Interviewer: The target is a bacterial YciI family protein, and the binder is a nanobody, numbered sequentially along its chain.

Target: MSRHFLLFYDAAPSYLERRAAHREEHLERAWAAHRRGELVLGGALAEPVDGAVLLFRADGPQVVEEFARKDPYVINGLVTRWRVREWTTVVGETSATPVYPGRPASGDAKRH

Starting nanobody: EVQLVESGGGLVQAGGSLRLSCVASGILIEDNIMAWYRQPPGNERDWVATIVDDYTGYADSVKGRFTVSRDNAKNTLYLQMNSLEPEDTATYYCWDLTNSIWGQGTLVTVSS

In silico complex, binder last:
Amino acid sequence: MSRHFLLFYDAAPSYLERRAAHREEHLERAWAAHRRGELVLGGALAEPVDGAVLLFRADGPQVVEEFARKDPYVINGLVTRWRVREWTTVVGETSATPVYPGRPASGDAKRH
Amino acid sequence: EVQLVESGGGLVQAGGSLRLSCVASGILIEDNIMAWYRQPPGNERDWVATIVDDYTGYADSVKGRFTVSRDNAKNTLYLQMNSLEPEDTATYYCWDLTNSIWGQGTLVTVSS
């Protein structure tokens, strides 16, 4: 059963200046991961543009860690720090462990 | 505890070479994303080089002159610096991007 993971990037001060050189390769990798059903959503934070968040669907954090390790943004110093956290999603049609108001137990023990 | 200890800094004339070392404990450098940063006097830390698996990335200002490498048996990260210029004067830091841990730094002074 697929779980959700957030990949957080902290952007280097030079990120906006330098990303043009690596953005096509980064986007090619991100869209390939999306087509494999791994990357659900990804994007930069705004005002300021000082990081990014990428939502993954995977069986474990290894897929996410491999994405970061081979990301041209990481390899080329545009990302100064990254973290992976599992996200227990309970609301939304694509949530991993949906919880509905007023319904009997769904059979998933991981309720919030 | 993760610790990173840099060494190999010193005074060198322009055109010279130095090799910096960063000995890691508490982690295996082969499993982590490792980088070199430098902080010129009175300035912010600047990215220098990154190594992850078989990939390396370099800042434009050092490409062709600096080489990052590692010796997994010694759990040691290296920065070979050739053709040094006065603008390379800085405190050089080892950075474990995976765990967000800095070393203490080693001072490199390049005299004109």

Designer: Every structure and binding effect we discuss is computed rather than measured.

Interviewer: The first variant changes the binder's serine 100 to glutamine, in CDR3, where the serine rests against the target's Arg81. What's the predicted binding verdict?

Designer: Strongly unfavorable. No reliable binding pose emerges, so there are no contacts to explain why. The starting design remains the reference.

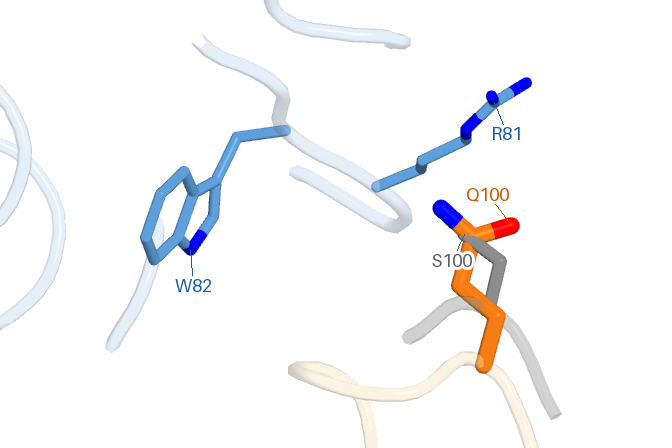
Serine 100 to glutamine near the target's Arg81 and Trp82, with the old side chain gray, the new one orange and target residues blue. These views use one predicted model apiece and draw its polar contacts as dashes; only those that persist from model to model count as bonds in the text.

Interviewer: Take isoleucine 33 to valine in CDR1, with aspartate 53 to glutamate in CDR2. The isoleucine touches the target's Arg69, Val74 and Trp82, and the aspartate forms a salt bridge with Arg69. The predicted consequence?

Designer: None, essentially, so the reference stays. Val33 keeps only Arg69. Glu53 bridges to the target's Arg69 and Lys70 but approaches its negative Glu66, while the binder's Tyr55 picks up Lys70. Gains and losses may cancel.

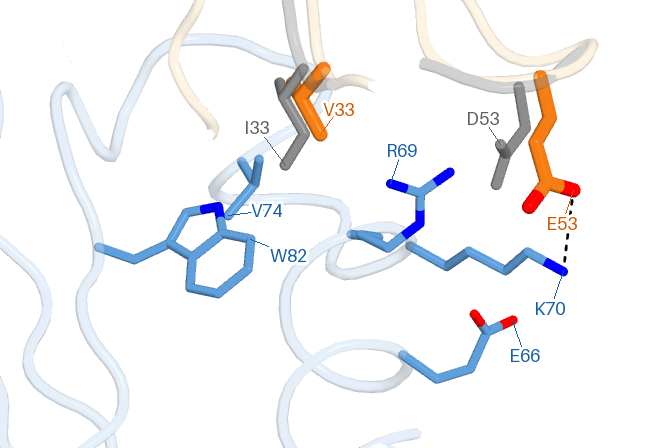
Isoleucine 33 to valine and aspartate 53 to glutamate, with the target's Glu66, Arg69, Lys70, Val74 and Trp82.

Interviewer: Now threonine 98 to aspartate joins serine 100 to glutamine in CDR3. The threonine grazes the target's Trp82, and the serine lies against Arg81. Is predicted binding preserved?

Designer: No, it's reduced. Asp98 forms a salt bridge with the target's Arg69, and Gln100 hydrogen-bonds to the Thr80 backbone while touching Arg81. The binder's Tyr55 also reaches Lys70. But its Trp95 loses a hydrogen bond to that same backbone and its Ile33 leaves Val74, which may outweigh the gains.

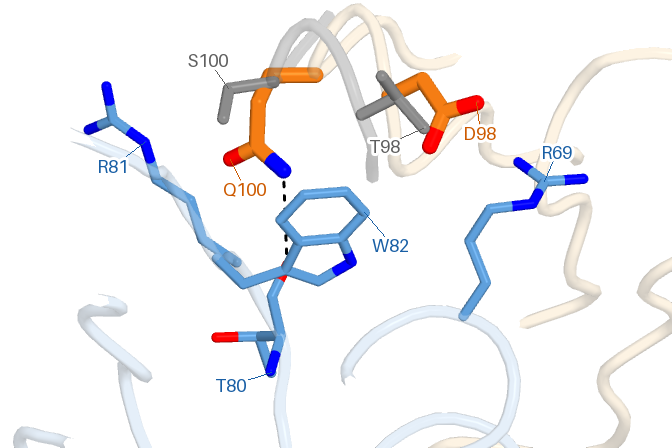
Threonine 98 to aspartate and serine 100 to glutamine, with the target's Arg69, Thr80, Arg81 and Trp82.

Interviewer: What's the verdict on tyrosine 55 to methionine, in CDR2? The tyrosine sits against the target's Ile75.

Designer: Favorable: stronger predicted binding. Met55 keeps Ile75 and adds the target's Lys70. A flexible, nonpolar chain probably fits between the isoleucine and the lysine's hydrocarbon stem better than a rigid ring. This becomes the reference.

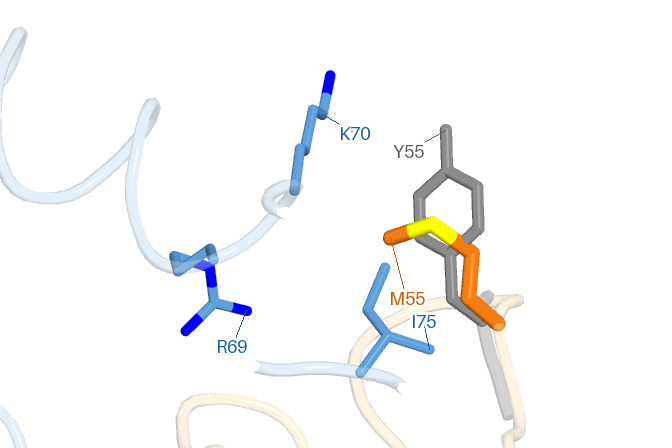
Tyrosine 55 to methionine, with the target's Arg69, Lys70 and Ile75.

Interviewer: Next, isoleucine 33 to phenylalanine with leucine 97 to aspartate, in CDR3. The isoleucine touches the target's Arg69, Val74 and Trp82, and the leucine covers Thr80, Arg81 and Trp82. A verdict on the prediction?

Designer: Decline, a steep one, with no credible pose. The ring could crowd position 33, or the charge could be costly in a largely nonpolar contact. This pair can't separate the two.

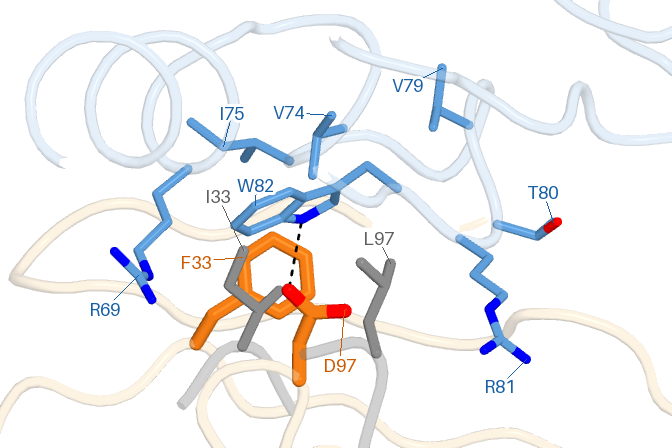
Isoleucine 33 to phenylalanine and leucine 97 to aspartate, with the target's Arg69, Val74, Ile75 and Val79 through Trp82.

Interviewer: Does leucine 97 to phenylalanine preserve binding? The leucine again starts against the target's Thr80, Arg81 and Trp82.

Designer: No, predicted binding is reduced. Phe97 keeps those partners and adds the target's Val74 and Val79, and the binder's Val52 regains contact with Ile75. The contacts don't explain the drop, and we keep the reference.

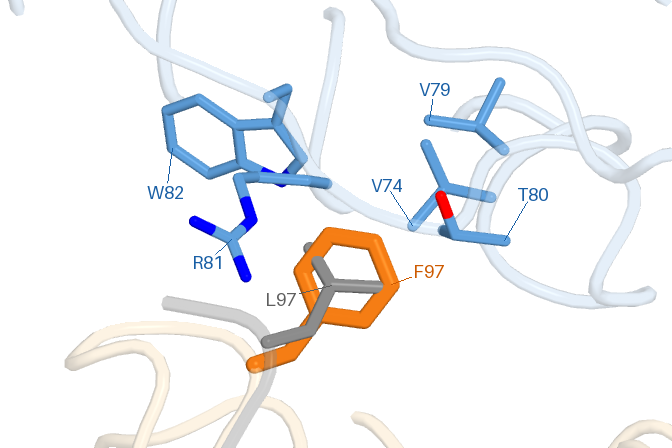
Leucine 97 to phenylalanine, with the target's Val74 and Val79 through Trp82.

Interviewer: In this reference, the binder's Ser100 hydrogen-bonds to the target's Arg81. What's the verdict on serine 100 to aspartate?

Designer: Unfavorable: far weaker predicted binding, without a dependable pose. An acid beside an arginine looks attractive, but a salt bridge needs suitable geometry to repay the cost of shedding water. That may be missing here.

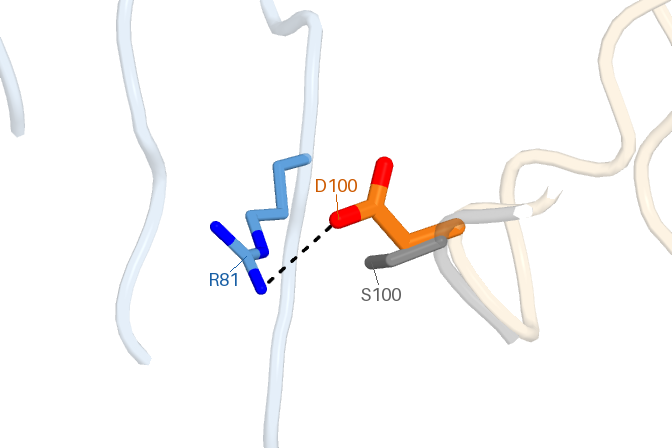
Serine 100 to aspartate, with the target's Arg81.

Interviewer: And isoleucine 33 to leucine, at that contact with the target's Arg69, Val74 and Trp82? Give me the prediction.

Designer: Decline, and a large one: the complex no longer settles convincingly. Leucine matches isoleucine in size but branches farther from the backbone. Since valine was tolerated in its paired variant, this position may need branching close to the backbone.

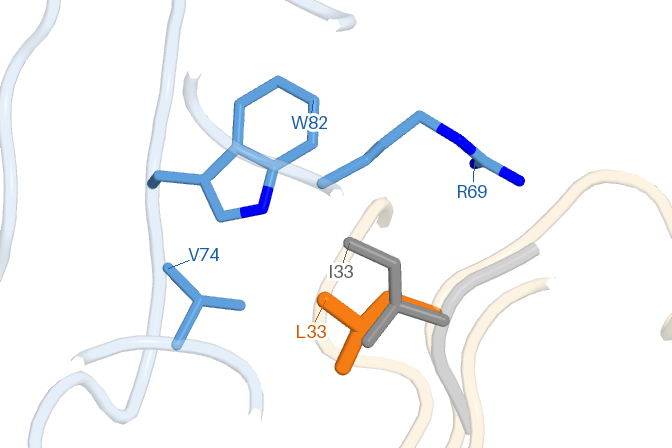
Isoleucine 33 to leucine, with the target's Arg69, Val74 and Trp82.

Interviewer: Consider aspartate 53 to glutamate with methionine 55 to lysine. The aspartate pairs with the target's Arg69, and the methionine touches Lys70 and Ile75. Does binding hold up?

Designer: No, it's predicted to weaken. Glu53 keeps the Arg69 bridge but sits near the target's Glu66. Lys55 keeps Ile75 and loses the similarly charged Lys70. Repulsion at either position could contribute.

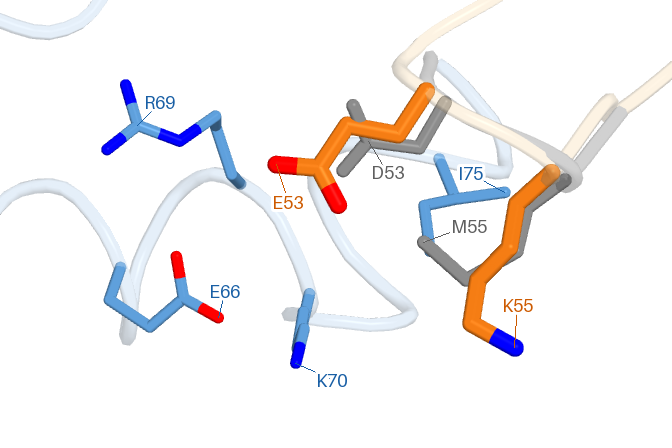
Aspartate 53 to glutamate and methionine 55 to lysine, with the target's Glu66, Arg69, Lys70 and Ile75.

Interviewer: What's the verdict on threonine 50 to lysine with aspartate 53 to threonine? In CDR2, Thr50 rests on the target's Ile75, while Asp53 bridges to Arg69.

Designer: Strongly unfavorable in the prediction, with no trustworthy pose. The pair removes a salt bridge and puts a long, charged chain by a nonpolar residue. Either could be responsible.

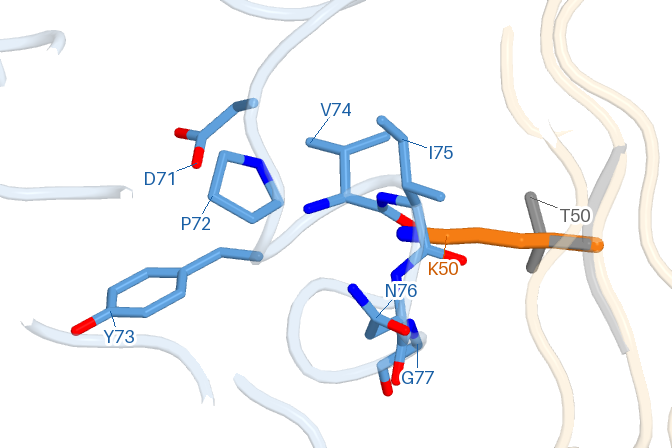
Threonine 50 to lysine, laid onto the reference pose, with the target's Asp71 through Gly77.

Interviewer: Then threonine 50 to glutamine alone, at the same contact with the target's Ile75. In a word?

Designer: Decline. Predicted binding falls sharply, and no clear pose forms. I infer that the space beside Ile75 suits compact threonine, with its methyl group, better than a longer polar chain.

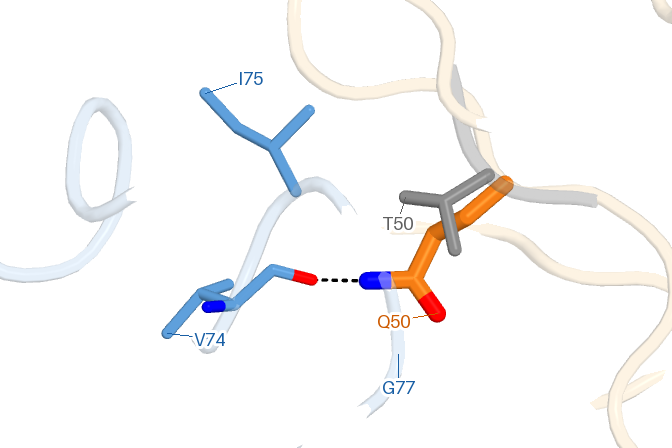
Threonine 50 to glutamine, with the target's Val74, Ile75 and Gly77.

Interviewer: Now threonine 56 to isoleucine, in CDR2, with serine 100 to glutamine. The threonine only brushes the target's Ile75, and the serine hydrogen-bonds to Arg81. Is predicted binding preserved?

Designer: Preserved and improved, making this the reference. Ile56 still only brushes Ile75. Gln100 hydrogen-bonds to the target's Thr80 backbone and lies against Arg81. Meanwhile, the binder's Asp31 loses its backbone hydrogen bond to Arg69, and its Ile33 loosens from Arg69 and Val74. Gln100 fared poorly in earlier variants, so context seems to matter, and neither mutation can take sole credit.

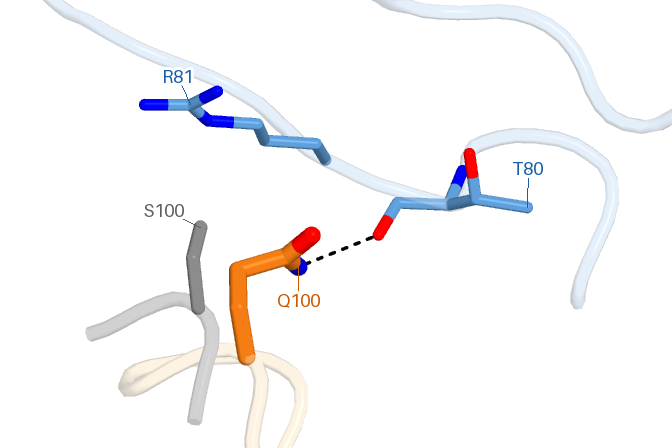
Serine 100 to glutamine, with the target's Thr80 and Arg81.

Interviewer: What's the verdict on aspartate 53 to lysine with tryptophan 95 to arginine? The aspartate pairs with the target's Arg69, and the CDR3 tryptophan leans on Thr80.

Designer: Unfavorable: much weaker predicted binding, and no reliable pose. Both mutations bring positive charge toward an arginine-rich surface, and they remove a salt bridge and an aromatic contact. Any of that could matter.

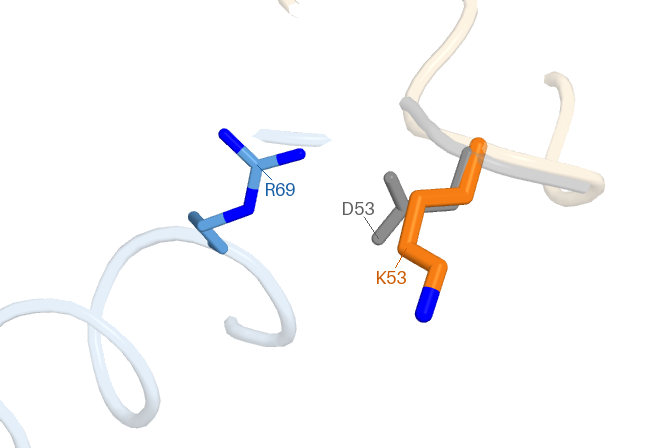
Aspartate 53 to lysine, laid onto the reference pose, with the target's Arg69.

Interviewer: Take leucine 97 to phenylalanine in this reference, where the leucine contacts only the target's Thr80. A verdict on the predicted effect?

Designer: Improvement, so we carry it forward. Phe97 spans the target's Val74, Val79, Thr80, Arg81 and Trp82, just as it did when it weakened the prediction. The difference may lie in what it replaces: with Ile56 and Gln100 present, leucine covers less of this patch, leaving more for a ring to gain.

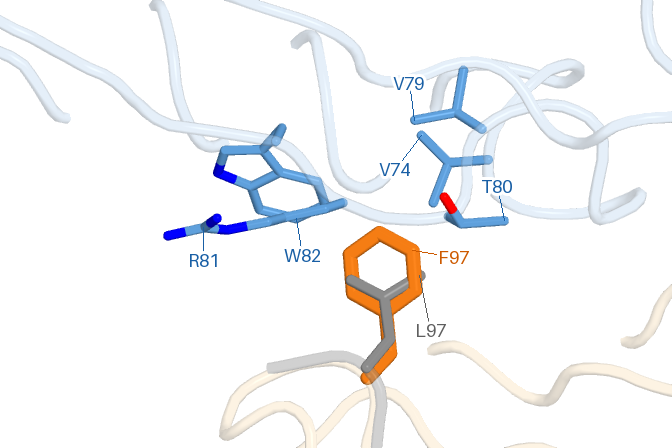
Leucine 97 to phenylalanine in the Ile56 and Gln100 background, with the target's Val74 and Val79 through Trp82.

Interviewer: Is binding preserved with threonine 50 to asparagine and phenylalanine 97 to threonine? The old threonine touches the target's Ile75, and the ring covers Val74 and Val79 through Trp82.

Designer: No, predicted binding is greatly reduced, with no convincing pose. Both mutations give up nonpolar surface, a plausible cause, though I can't divide the effect between them.

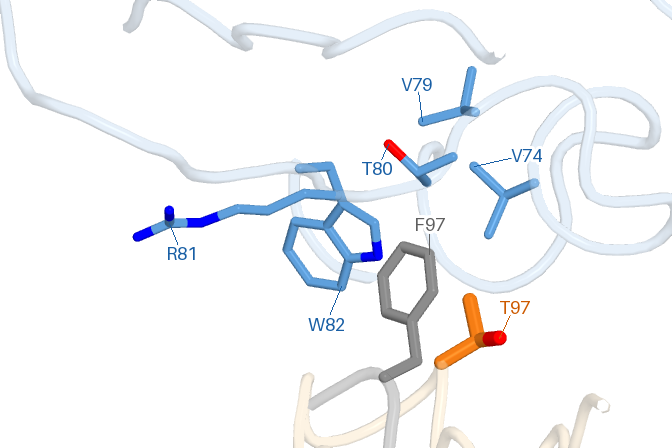
Phenylalanine 97 to threonine, with the target's Val74 and Val79 through Trp82.

Interviewer: What's the verdict on isoleucine 33 to arginine with phenylalanine 97 to isoleucine? Ile33 now only skims the target's Arg69, Val74 and Trp82, while Phe97 covers its broad patch.

Designer: Strongly unfavorable: the prediction finds no dependable pose. Arg33 might be repelled by the target's Arg69, and Ile97 might cover too little.

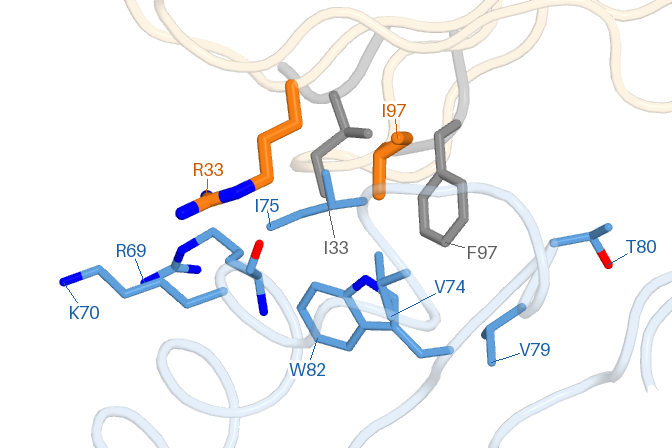
Isoleucine 33 to arginine and phenylalanine 97 to isoleucine, with target residues including Arg69, Val74, Val79 and Trp82.

Interviewer: Which design is best overall?

Designer: The one with tyrosine 55 to methionine, threonine 56 to isoleucine, leucine 97 to phenylalanine and serine 100 to glutamine. Its modelled interface is confident, and its predicted binding is far better than the start's.

Final nanobody: EVQLVESGGGLVQAGGSLRLSCVASGILIEDNIMAWYRQPPGNERDWVATIVDDMIGYADSVKGRFTVSRDNAKNTLYLQMNSLEPEDTATYYCWDFTNQIWGQGTLVTVSS

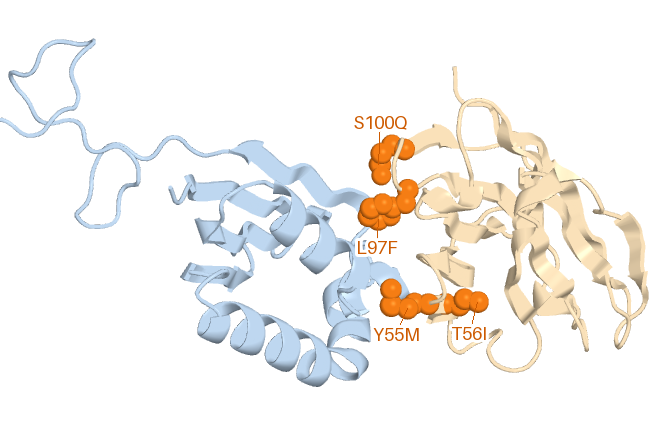
The whole final complex, with the target pale blue, the binder pale orange and the mutated side chains as orange spheres.

Interviewer: What does this target want from a binder?

Designer: The predictions favor nonpolar packing with a few well-placed polar contacts. On the target's helical side, that means a compact Thr50 against Ile75, Val52 and a short acidic Asp53 at Arg69, and a flexible Met55 across Lys70 and Ile75. The binder's framework Trp47, never varied, rests on the target's Arg18, Asn76 and Gly77.

Along the target's strand, they favor the binder's Trp95 on Thr80, an aromatic Phe97 reaching from Val74 to Trp82, and Gln100 bonding to the Thr80 backbone. Phe97 and Gln100 are favored only in designs that also carry Ile56, so they should be judged in context.

The predictions argue against longer or more polar chains at binder position 50, leucine at 33 and aspartate at 100. Less directly, since the mutations came in pairs, they discourage bulk at 33, small polar residues at 97, and new positive charges facing the target's arginines and Lys70.